Shaping a minibinder against the spore protease YyaC

Let's begin with the surface our binder covers. On YyaC, a spore protease from Planococcus, it consists of a helical stretch, a short piece of strand and several loops, where hydrophobic side chains lie among acidic and polar ones. The binder is a small protein of 65 residues with three helices. Every structure and outcome we discuss is a model's prediction, and none is an experimental measurement.

Here is the target: MKKLTRASLEQLMLQADKEIVFLCVGSDLAIVDSVGPLTGTLLEENNLPYRVYGTLKAPVHALNLETTLKEIHQGLGEHLLIVLDACIGQEEEIGQVFLKTGPLYPGKAIGNPLPPVGDFHLIAVVNCHNRDTYEHYLTDTRLFTIYDMAKRTSELILTAARSIQEKQFKTD

And here is the starting binder: SARERDRLRRAAEIMVPRVRQYGGDDEDARRVERALRDVRRSGSPEVLREVMEVLNEAGKKYLSL

Predicted structure:
């Protein structure tokens, strides 16, 4: 996995010859699962010039993901879908966000696989494998870790978007 | 242990509303609600293990991880 940088994100977004859409997966009912909707909310609050799905007010999660994808595909022509999702990784990766080419495969863990999602995805490592027990993640993930990742990720996205917009709006 | 019981109770308290709000199956909702009641009534090793298994399965299904 490749660490997310402003340069890598900007290069990805510049090479898009179609509308860019961000999908931020998760919900605010568990801290461990909130990096997506928090990032999406920050993007909306700061007037990102691309469509954003998944916010604290309107979260997108496993149970409504398929419906949301249908809305995206039916409501837009060609588009590049960038998906932000949380994951469990290695201890040294906690707090880092990675860029991966290709789709997410949601629903694998519950044995009910959904269609692959997105063209690129941003993976936020919110906790680490210590034991194979999900209930620890519910109580052990710090809100600050989530907020710090969401703030940094939103700032990278906004900076890249502004840079691209300035290049496209040059009138001199 | 009392520390483990408290952790499982807190995890169950988080998980119950999550299953209910995100359109979880009524069976899933009943299962996590029962787990919460069970851990509130008993700290026995058998109860804590059963509660942990229920919460782990629900976490796999209802967390986007």
């Amino acid at each position: 996995m490749k660490k997310l940088t402003r340069a890598s994100l900007e290069q990805l977004m510049l090479q898009a010859d179609k509308e860019i859409v961000f999908l931020c997966v998760g919900s605010d009912l568990a801290i461990v699962d909130s990096v997506g909707p928090l990032t999406g909310t920050l993007l909306e609050e700061n007037n990102l010039p691309y469509r954003v799905y998944g916010t604290l007010k309107a979260p997108v999660h496993a149970l409504n993901l398929e419906t949301t994808l249908k809305e995206i595909h039916q409501g837009l022509g060609e588009h590049l879908l960038i998906v932000l999702d949380a994951c469990i990784g290695q201890e040294e990766e906690i707090g880092q966000v990675f860029l991966k080419t290709g789709p997410l495969y949601p629903g694998k863990a519950i044995g009910n696989p959904l269609p692959p999602v997105g063209d690129f995805h941003l993976i936020a490592v919110v906790n680490c494998h210590n034991r194979d027990t999900y209930e620890h993640y519910l109580t052990d993930t710090r809100l600050f870790t989530i907020y710090d990742m969401a703030k940094r990720t939103s700032e990278l996205i906004l900076t890249a978007a502004r840079s691209i917009q300035e290049k496209q709006f040059k009138t001199d | 242990s009392a520390r483990e019981r408290d952790r499982l109770r807190r995890a169950a308290e988080i998980m119950v509303p999550r299953v209910r709000q995100y359109g979880g199956d009524d069976e899933d909702a009943r299962r996590v609600e029962r787990a919460l009641r069970d851990v509130r009534r008993s700290g026995s090793p058998e109860v804590l293990r059963e509660v942990m298994e229920v919460l782990n399965e629900a976490g796999k299904k209802y967390l986007s991880l």

We compare each mutant with the best design so far, which I call the template. Mutations always belong to the binder.

Our first mutant is L55V+G59N+L65P. In the third helix, L55 and G59 graze target E135 and Y134, while L65, at the tip of the tail, nestles among target V32, A86, I88 and Y134. The predicted effect on binding is unfavorable. The model cannot place this mutant reliably, so we have no new contacts to read. Losing the leucine is a plausible cause, although the three mutations cannot be separated.

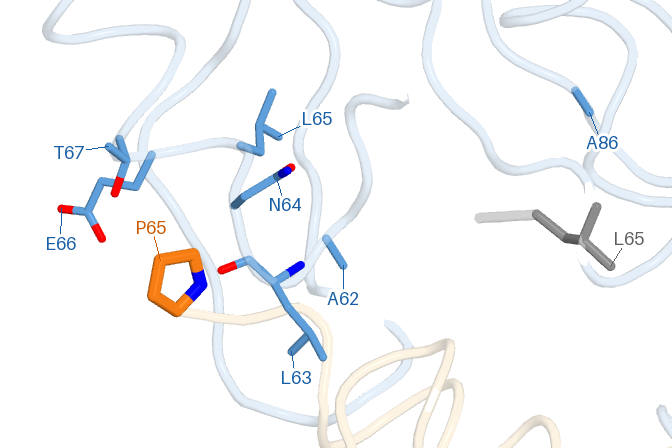
L65P laid onto the template's pose near target A62, L63 and A86, with the old side chain gray, the new one orange and target residues blue. In every panel, a dashed line is a polar contact in that particular model; the discussion ignores those that don't recur across predictions.

Next comes Y22L+R31E+L63F. Y22, in the loop after the first helix, rests against target S27 and L29. R31, in the second helix, has no lasting partner, and the binder's tail residue L63 touches target L138. According to the structural model, the combination decreases binding. Its placement is uncertain, but I would suspect the two positions that were touching the target.

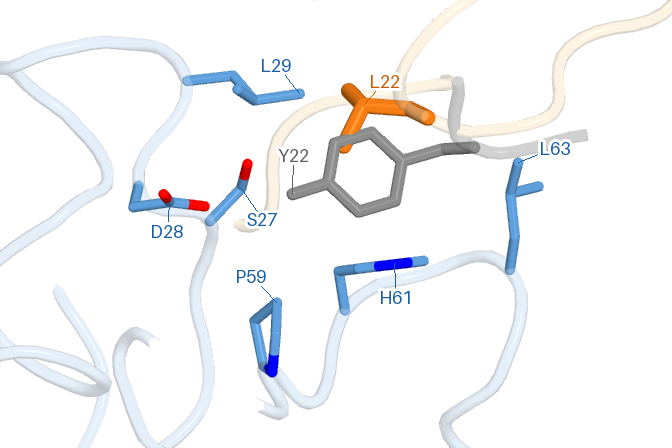
Y22L beside target S27, D28, L29 and H61.

Now take L63F alone, replacing the leucine that meets target L138. It appears detrimental to predicted binding. No dependable pose emerges, but a rigid aromatic ring may fit poorly where a smaller, branched side chain sat. This mutation could also account for the previous result.

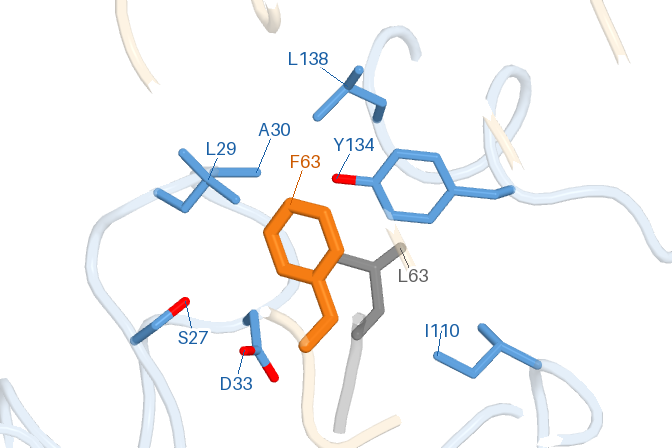
Binder L63F among target L29, D33, Y134 and L138.

I14R takes us to the first helix, where the isoleucine lies against target A30 and L138. By the model's reckoning, this mutant is a weaker binder than the template. Its contacts are unresolved, though putting a charge between two hydrophobic residues is likely to be costly.

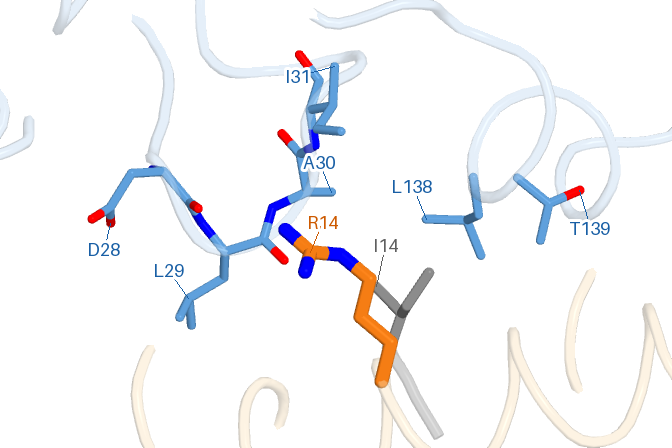
I14R overlaid on the template's pose near target A30, L138 and T139.

Consider N56T, in the third helix. The asparagine touches target T133 and forms a hydrogen bond with the backbone of target Y134. With N56T, the binder is predicted to hold the target less tightly. We lack a trustworthy pose, but threonine is shorter and may fail to reach that backbone.

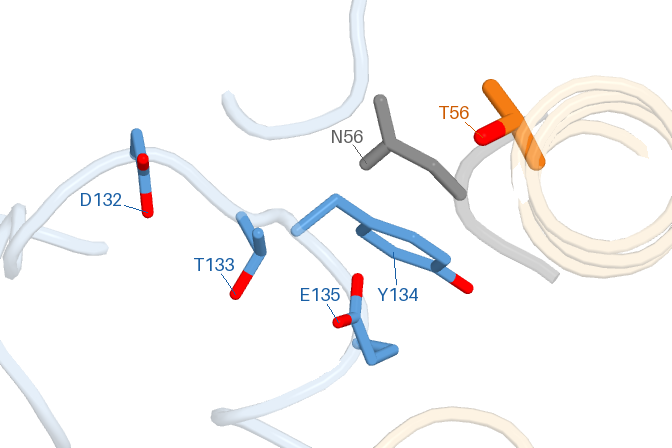
N56T beside target T133, Y134 and E135.

Y22W changes the loop tyrosine that leans on target S27 and L29. In the prediction, this binder underperforms the template. The model settles on no clear arrangement. Perhaps the larger ring is hard to accommodate, so keeping a residue aromatic need not preserve its fit.

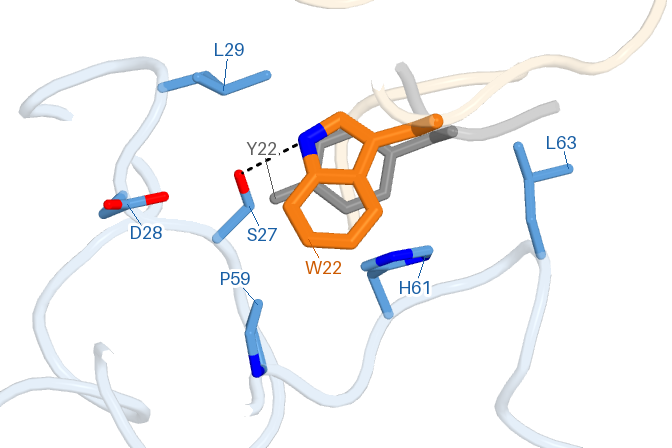
Y22W near target S27, L29, P59 and H61.

In L55H+Y62M+L65F, we change L55, which brushes target E135, Y62, which meets target L63 from the end of the third helix, and L65, in its cluster around target V32 and I88. The computed effect is strongly unfavorable. Without a reliable pose, I can only suggest that reshaping several hydrophobic contacts at once unsettles this end of the binder.

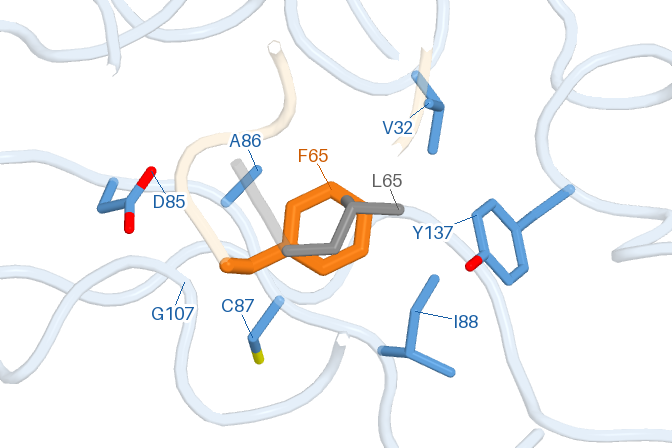
L65F among target V32, A86, I88 and Y137.

R7Y+N56T+K61L spans the first and third helices. R7 makes a salt bridge to target E135 and a hydrogen bond to target H136, N56 bonds to the target backbone, and K61 skims target I110. According to the structural model, binding decreases sharply, and the pose is uncertain. Since N56T alone costs less, the other mutations probably add to the damage, with the loss of arginine's charge the likelier cause.

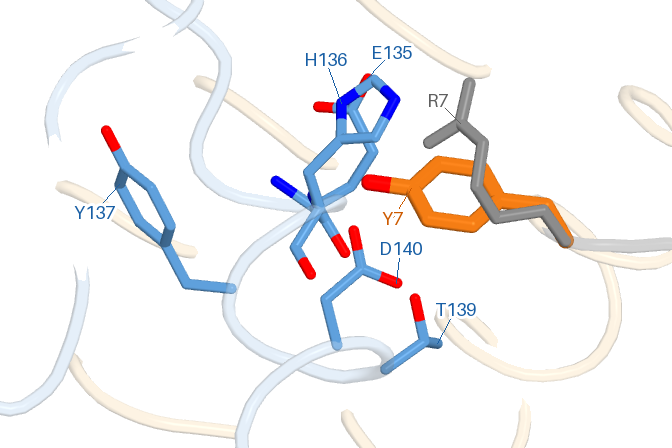
R7Y laid onto the template's pose near target E135, H136, T139 and D140.

M52R replaces a third-helix methionine that only just reaches target T133 and E135. It appears highly beneficial to predicted binding, and this mutant becomes the template. R52 lies along target E135 and forms a salt bridge with it. Elsewhere, binder R7 gains a hydrogen bond to target T139 and a salt bridge to target D140, and binder N56 settles against target Y134. A long, positive side chain seems to suit this acidic helix and may help seat the surrounding interface.

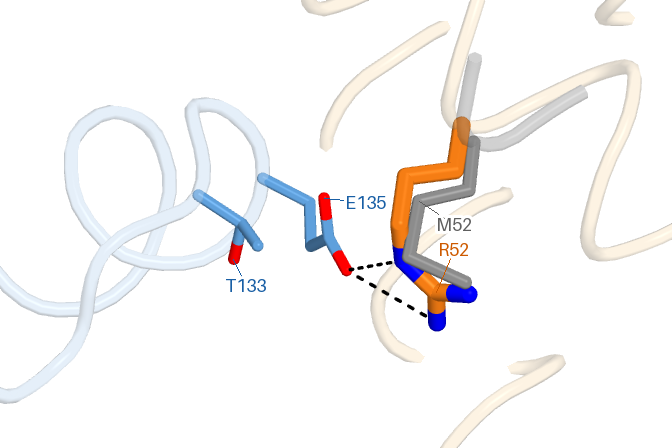
M52R beside target T133 and E135.

On that background we try Y22E+G59A+K60E. Y22 now touches target S27, D28, L29 and H61, with hydrogen bonds to D28 and the backbone there. G59 grazes target Y134, and K60 rests on it. By the model's reckoning, the mutant binds more weakly than the template. E22 hydrogen bonds to target S27 and still touches L29 and H61, while A59 and E60 both meet target Y134. Binder M15 loses target L29, though R18 and L65 gain contacts. The tyrosine's lost bonds may matter, as may adding negative charge near an acidic surface.

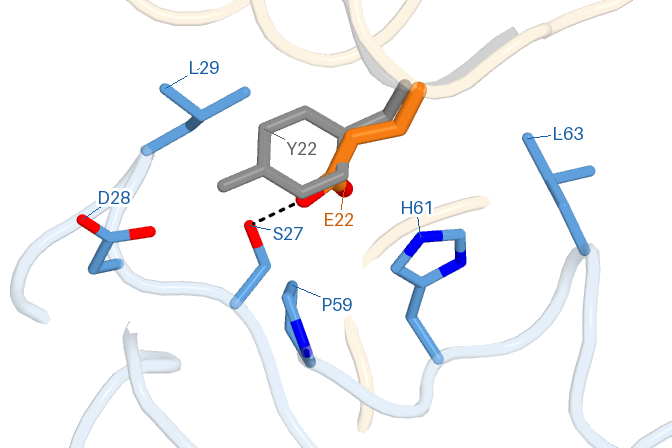
Y22E near target S27, D28, L29 and H61.

Next is L8N+A11I+G23I. In the first helix, L8 touches target E135 and A11 sits against target E135 and L138, while G23 in the loop brushes target L63. With these mutations, the binder is expected to bind far less tightly. No pose can be trusted here. Isoleucine may crowd the space that alanine occupied, but either of the other mutations could contribute.

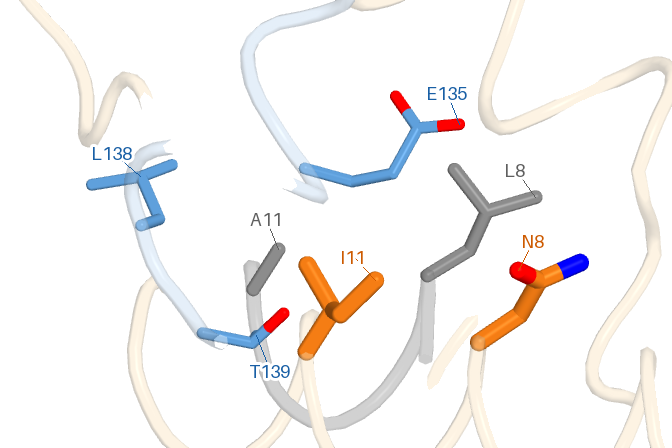
A11I and L8N overlaid on the template's pose near target E135, L138 and T139.

L65W returns us to the terminal leucine, which in this template contacts target V32, I88 and Y134. The binder with L65W falls far short of the template in predicted binding. Its position is unresolved, and the simplest inference is that tryptophan is too large for this hydrophobic niche.

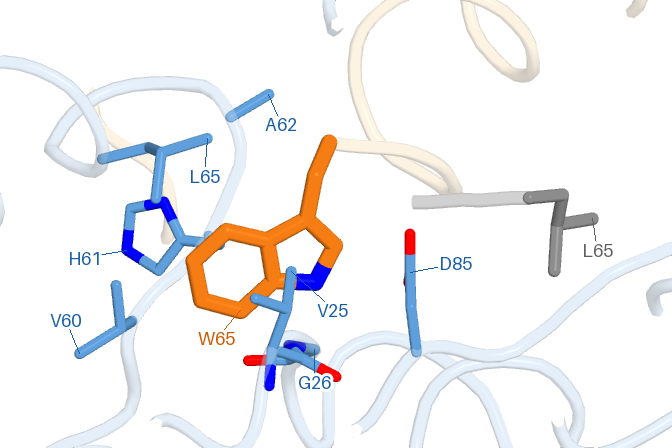
L65W laid onto the template's pose near target V25, H61, A62 and D85.

R18F changes a first-helix arginine that lies against target L29. The computed effect on binding is essentially nil, and we keep the template. F18 touches target S27, L29 and A30, and binder Q21 gains target L29. However, binder M15 loses that same leucine, and Y22 loses some of its hold on target D28. The gains and losses seem to cancel.

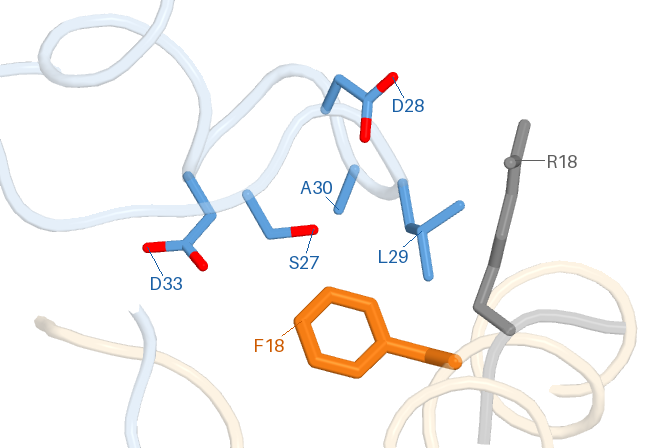
R18F beside target S27, L29 and A30.

Now S64V, in the tail, where the serine uses its backbone to hydrogen bond with target D33. According to the structural model, binding decreases greatly. Yet V64 keeps that bond and adds contacts with target V25 and H61. The losses lie elsewhere, in the hydrogen bonds from binder R7 to target T139 and from binder Y22 to the backbone of target L29. A branched side chain here may nudge the whole binder out of position.

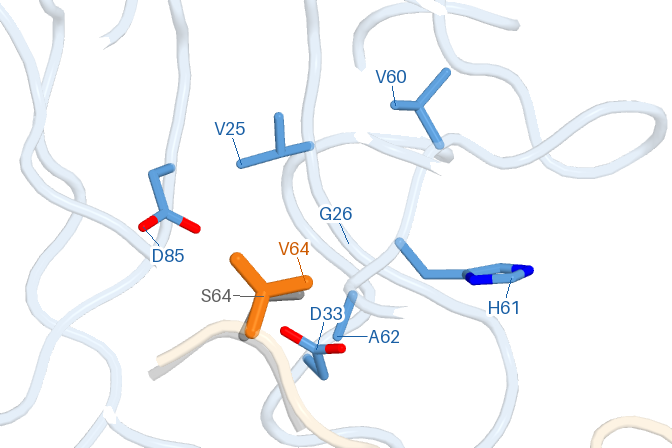
S64V among target V25, D33 and H61.

G24A adds a methyl group to a loop residue that lightly brushes target L63. It appears beneficial to modelled binding, so it joins M52R in the template. The alanine is still only in glancing contact. Binder I14 gains target T139, while Y22 loses its hydrogen bonds to the target backbone. These contacts don't explain the improvement, although alanine may make the loop less flexible.

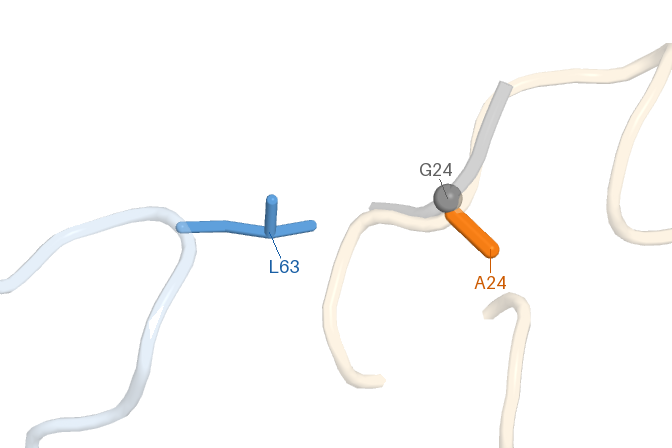
G24A beside target L63.

In R18V+Y22P+L65I, all three positions face the target. R18 touches target L29 and bonds to the backbone of target D28. Y22 spreads over target S27, D28, L29, P59 and H61, and L65 meets target V32 and I88. By the model's reckoning, this mutant is a stronger binder than the template, and all three mutations carry forward. V18 keeps target L29, while P22 merely grazes target L63. Neighbouring binder Q21 now contacts target L29 and L63 and hydrogen bonds to target H61. I65 retains the leucine's partners and adds target Y134 and Y137. Binder I14, M15 and L63 each give up some contact. A rearranged loop and a snugger tail may outweigh those losses, but we cannot credit any single mutation.

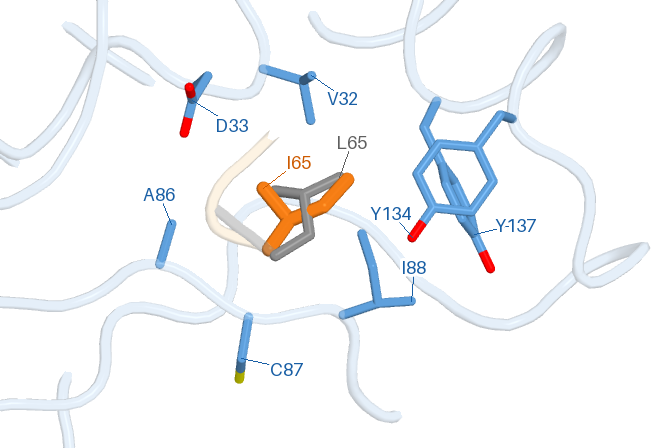
L65I among target V32, I88, Y134 and Y137.

A11Y replaces the first-helix alanine facing target E135 and L138. With A11Y, the binder is predicted to bind much less tightly. The tyrosine keeps both partners and reaches target Y134, and binder I65 gains target A86, but binder N56 loses its hydrogen bond to the Y134 backbone. The ring probably wedges the helices apart, a reading that also fits the mutant containing A11I.

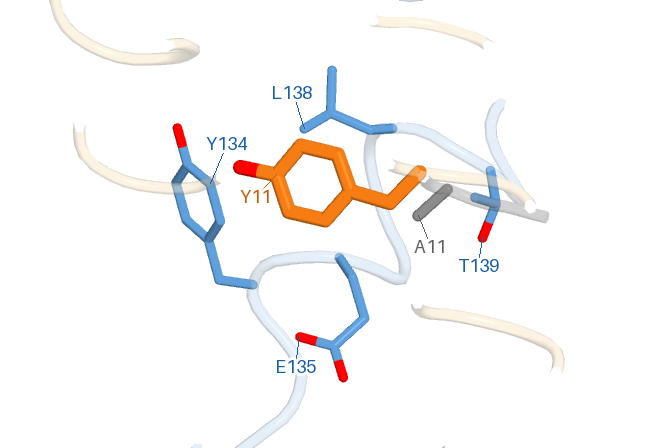
A11Y against target Y134, E135 and L138.

The best design in our series is therefore R18V+Y22P+G24A+M52R+L65I. It is predicted to bind far better than the start, with a confidently modelled interface.

Here is its sequence: SARERDRLRRAAEIMVPVVRQPGADDEDARRVERALRDVRRSGSPEVLREVREVLNEAGKKYLSI

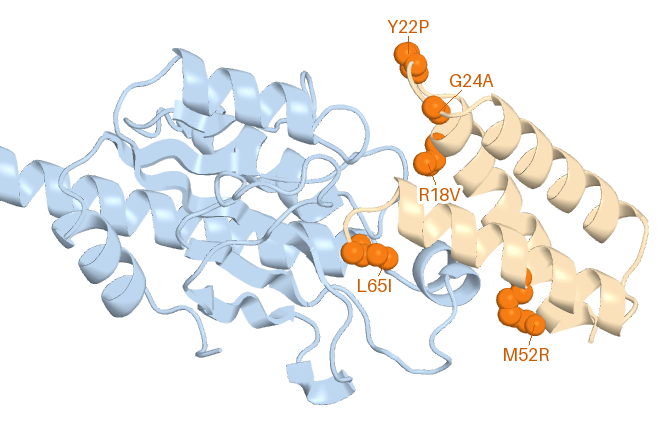
The whole final complex, with the target pale blue, the binder pale orange and side chains that differ from the start as orange spheres.

So what does this target want? Along its acidic helix, the predictions favor long, positive side chains, with binder R52 pairing with target E135 and binder R7 with target D140. They favor asparagine at binder position 56 to reach the backbone of target Y134. Around target L138, they prefer a small alanine at binder position 11 and aliphatic side chains at 14 and 63.

Over the target's loops there is more freedom. Binder position 18 can meet target L29 with quite different side chains, and Y22 can give way to proline, at least alongside V18 and I65, with Q21 taking up contacts. Alanine is preferred to glycine at 24. In the tail, the predictions favor a small serine at 64 beside target D33, and leucine or isoleucine at 65 against target V32 and I88.

They advise against arginine at binder position 14, threonine at 56, extra bulk at 11 or 64, tryptophan at 22, and aromatic rings at 63 or 65. On this surface, a larger side chain can add contacts of its own and still weaken predicted binding, so always check what the rest of the interface gives up.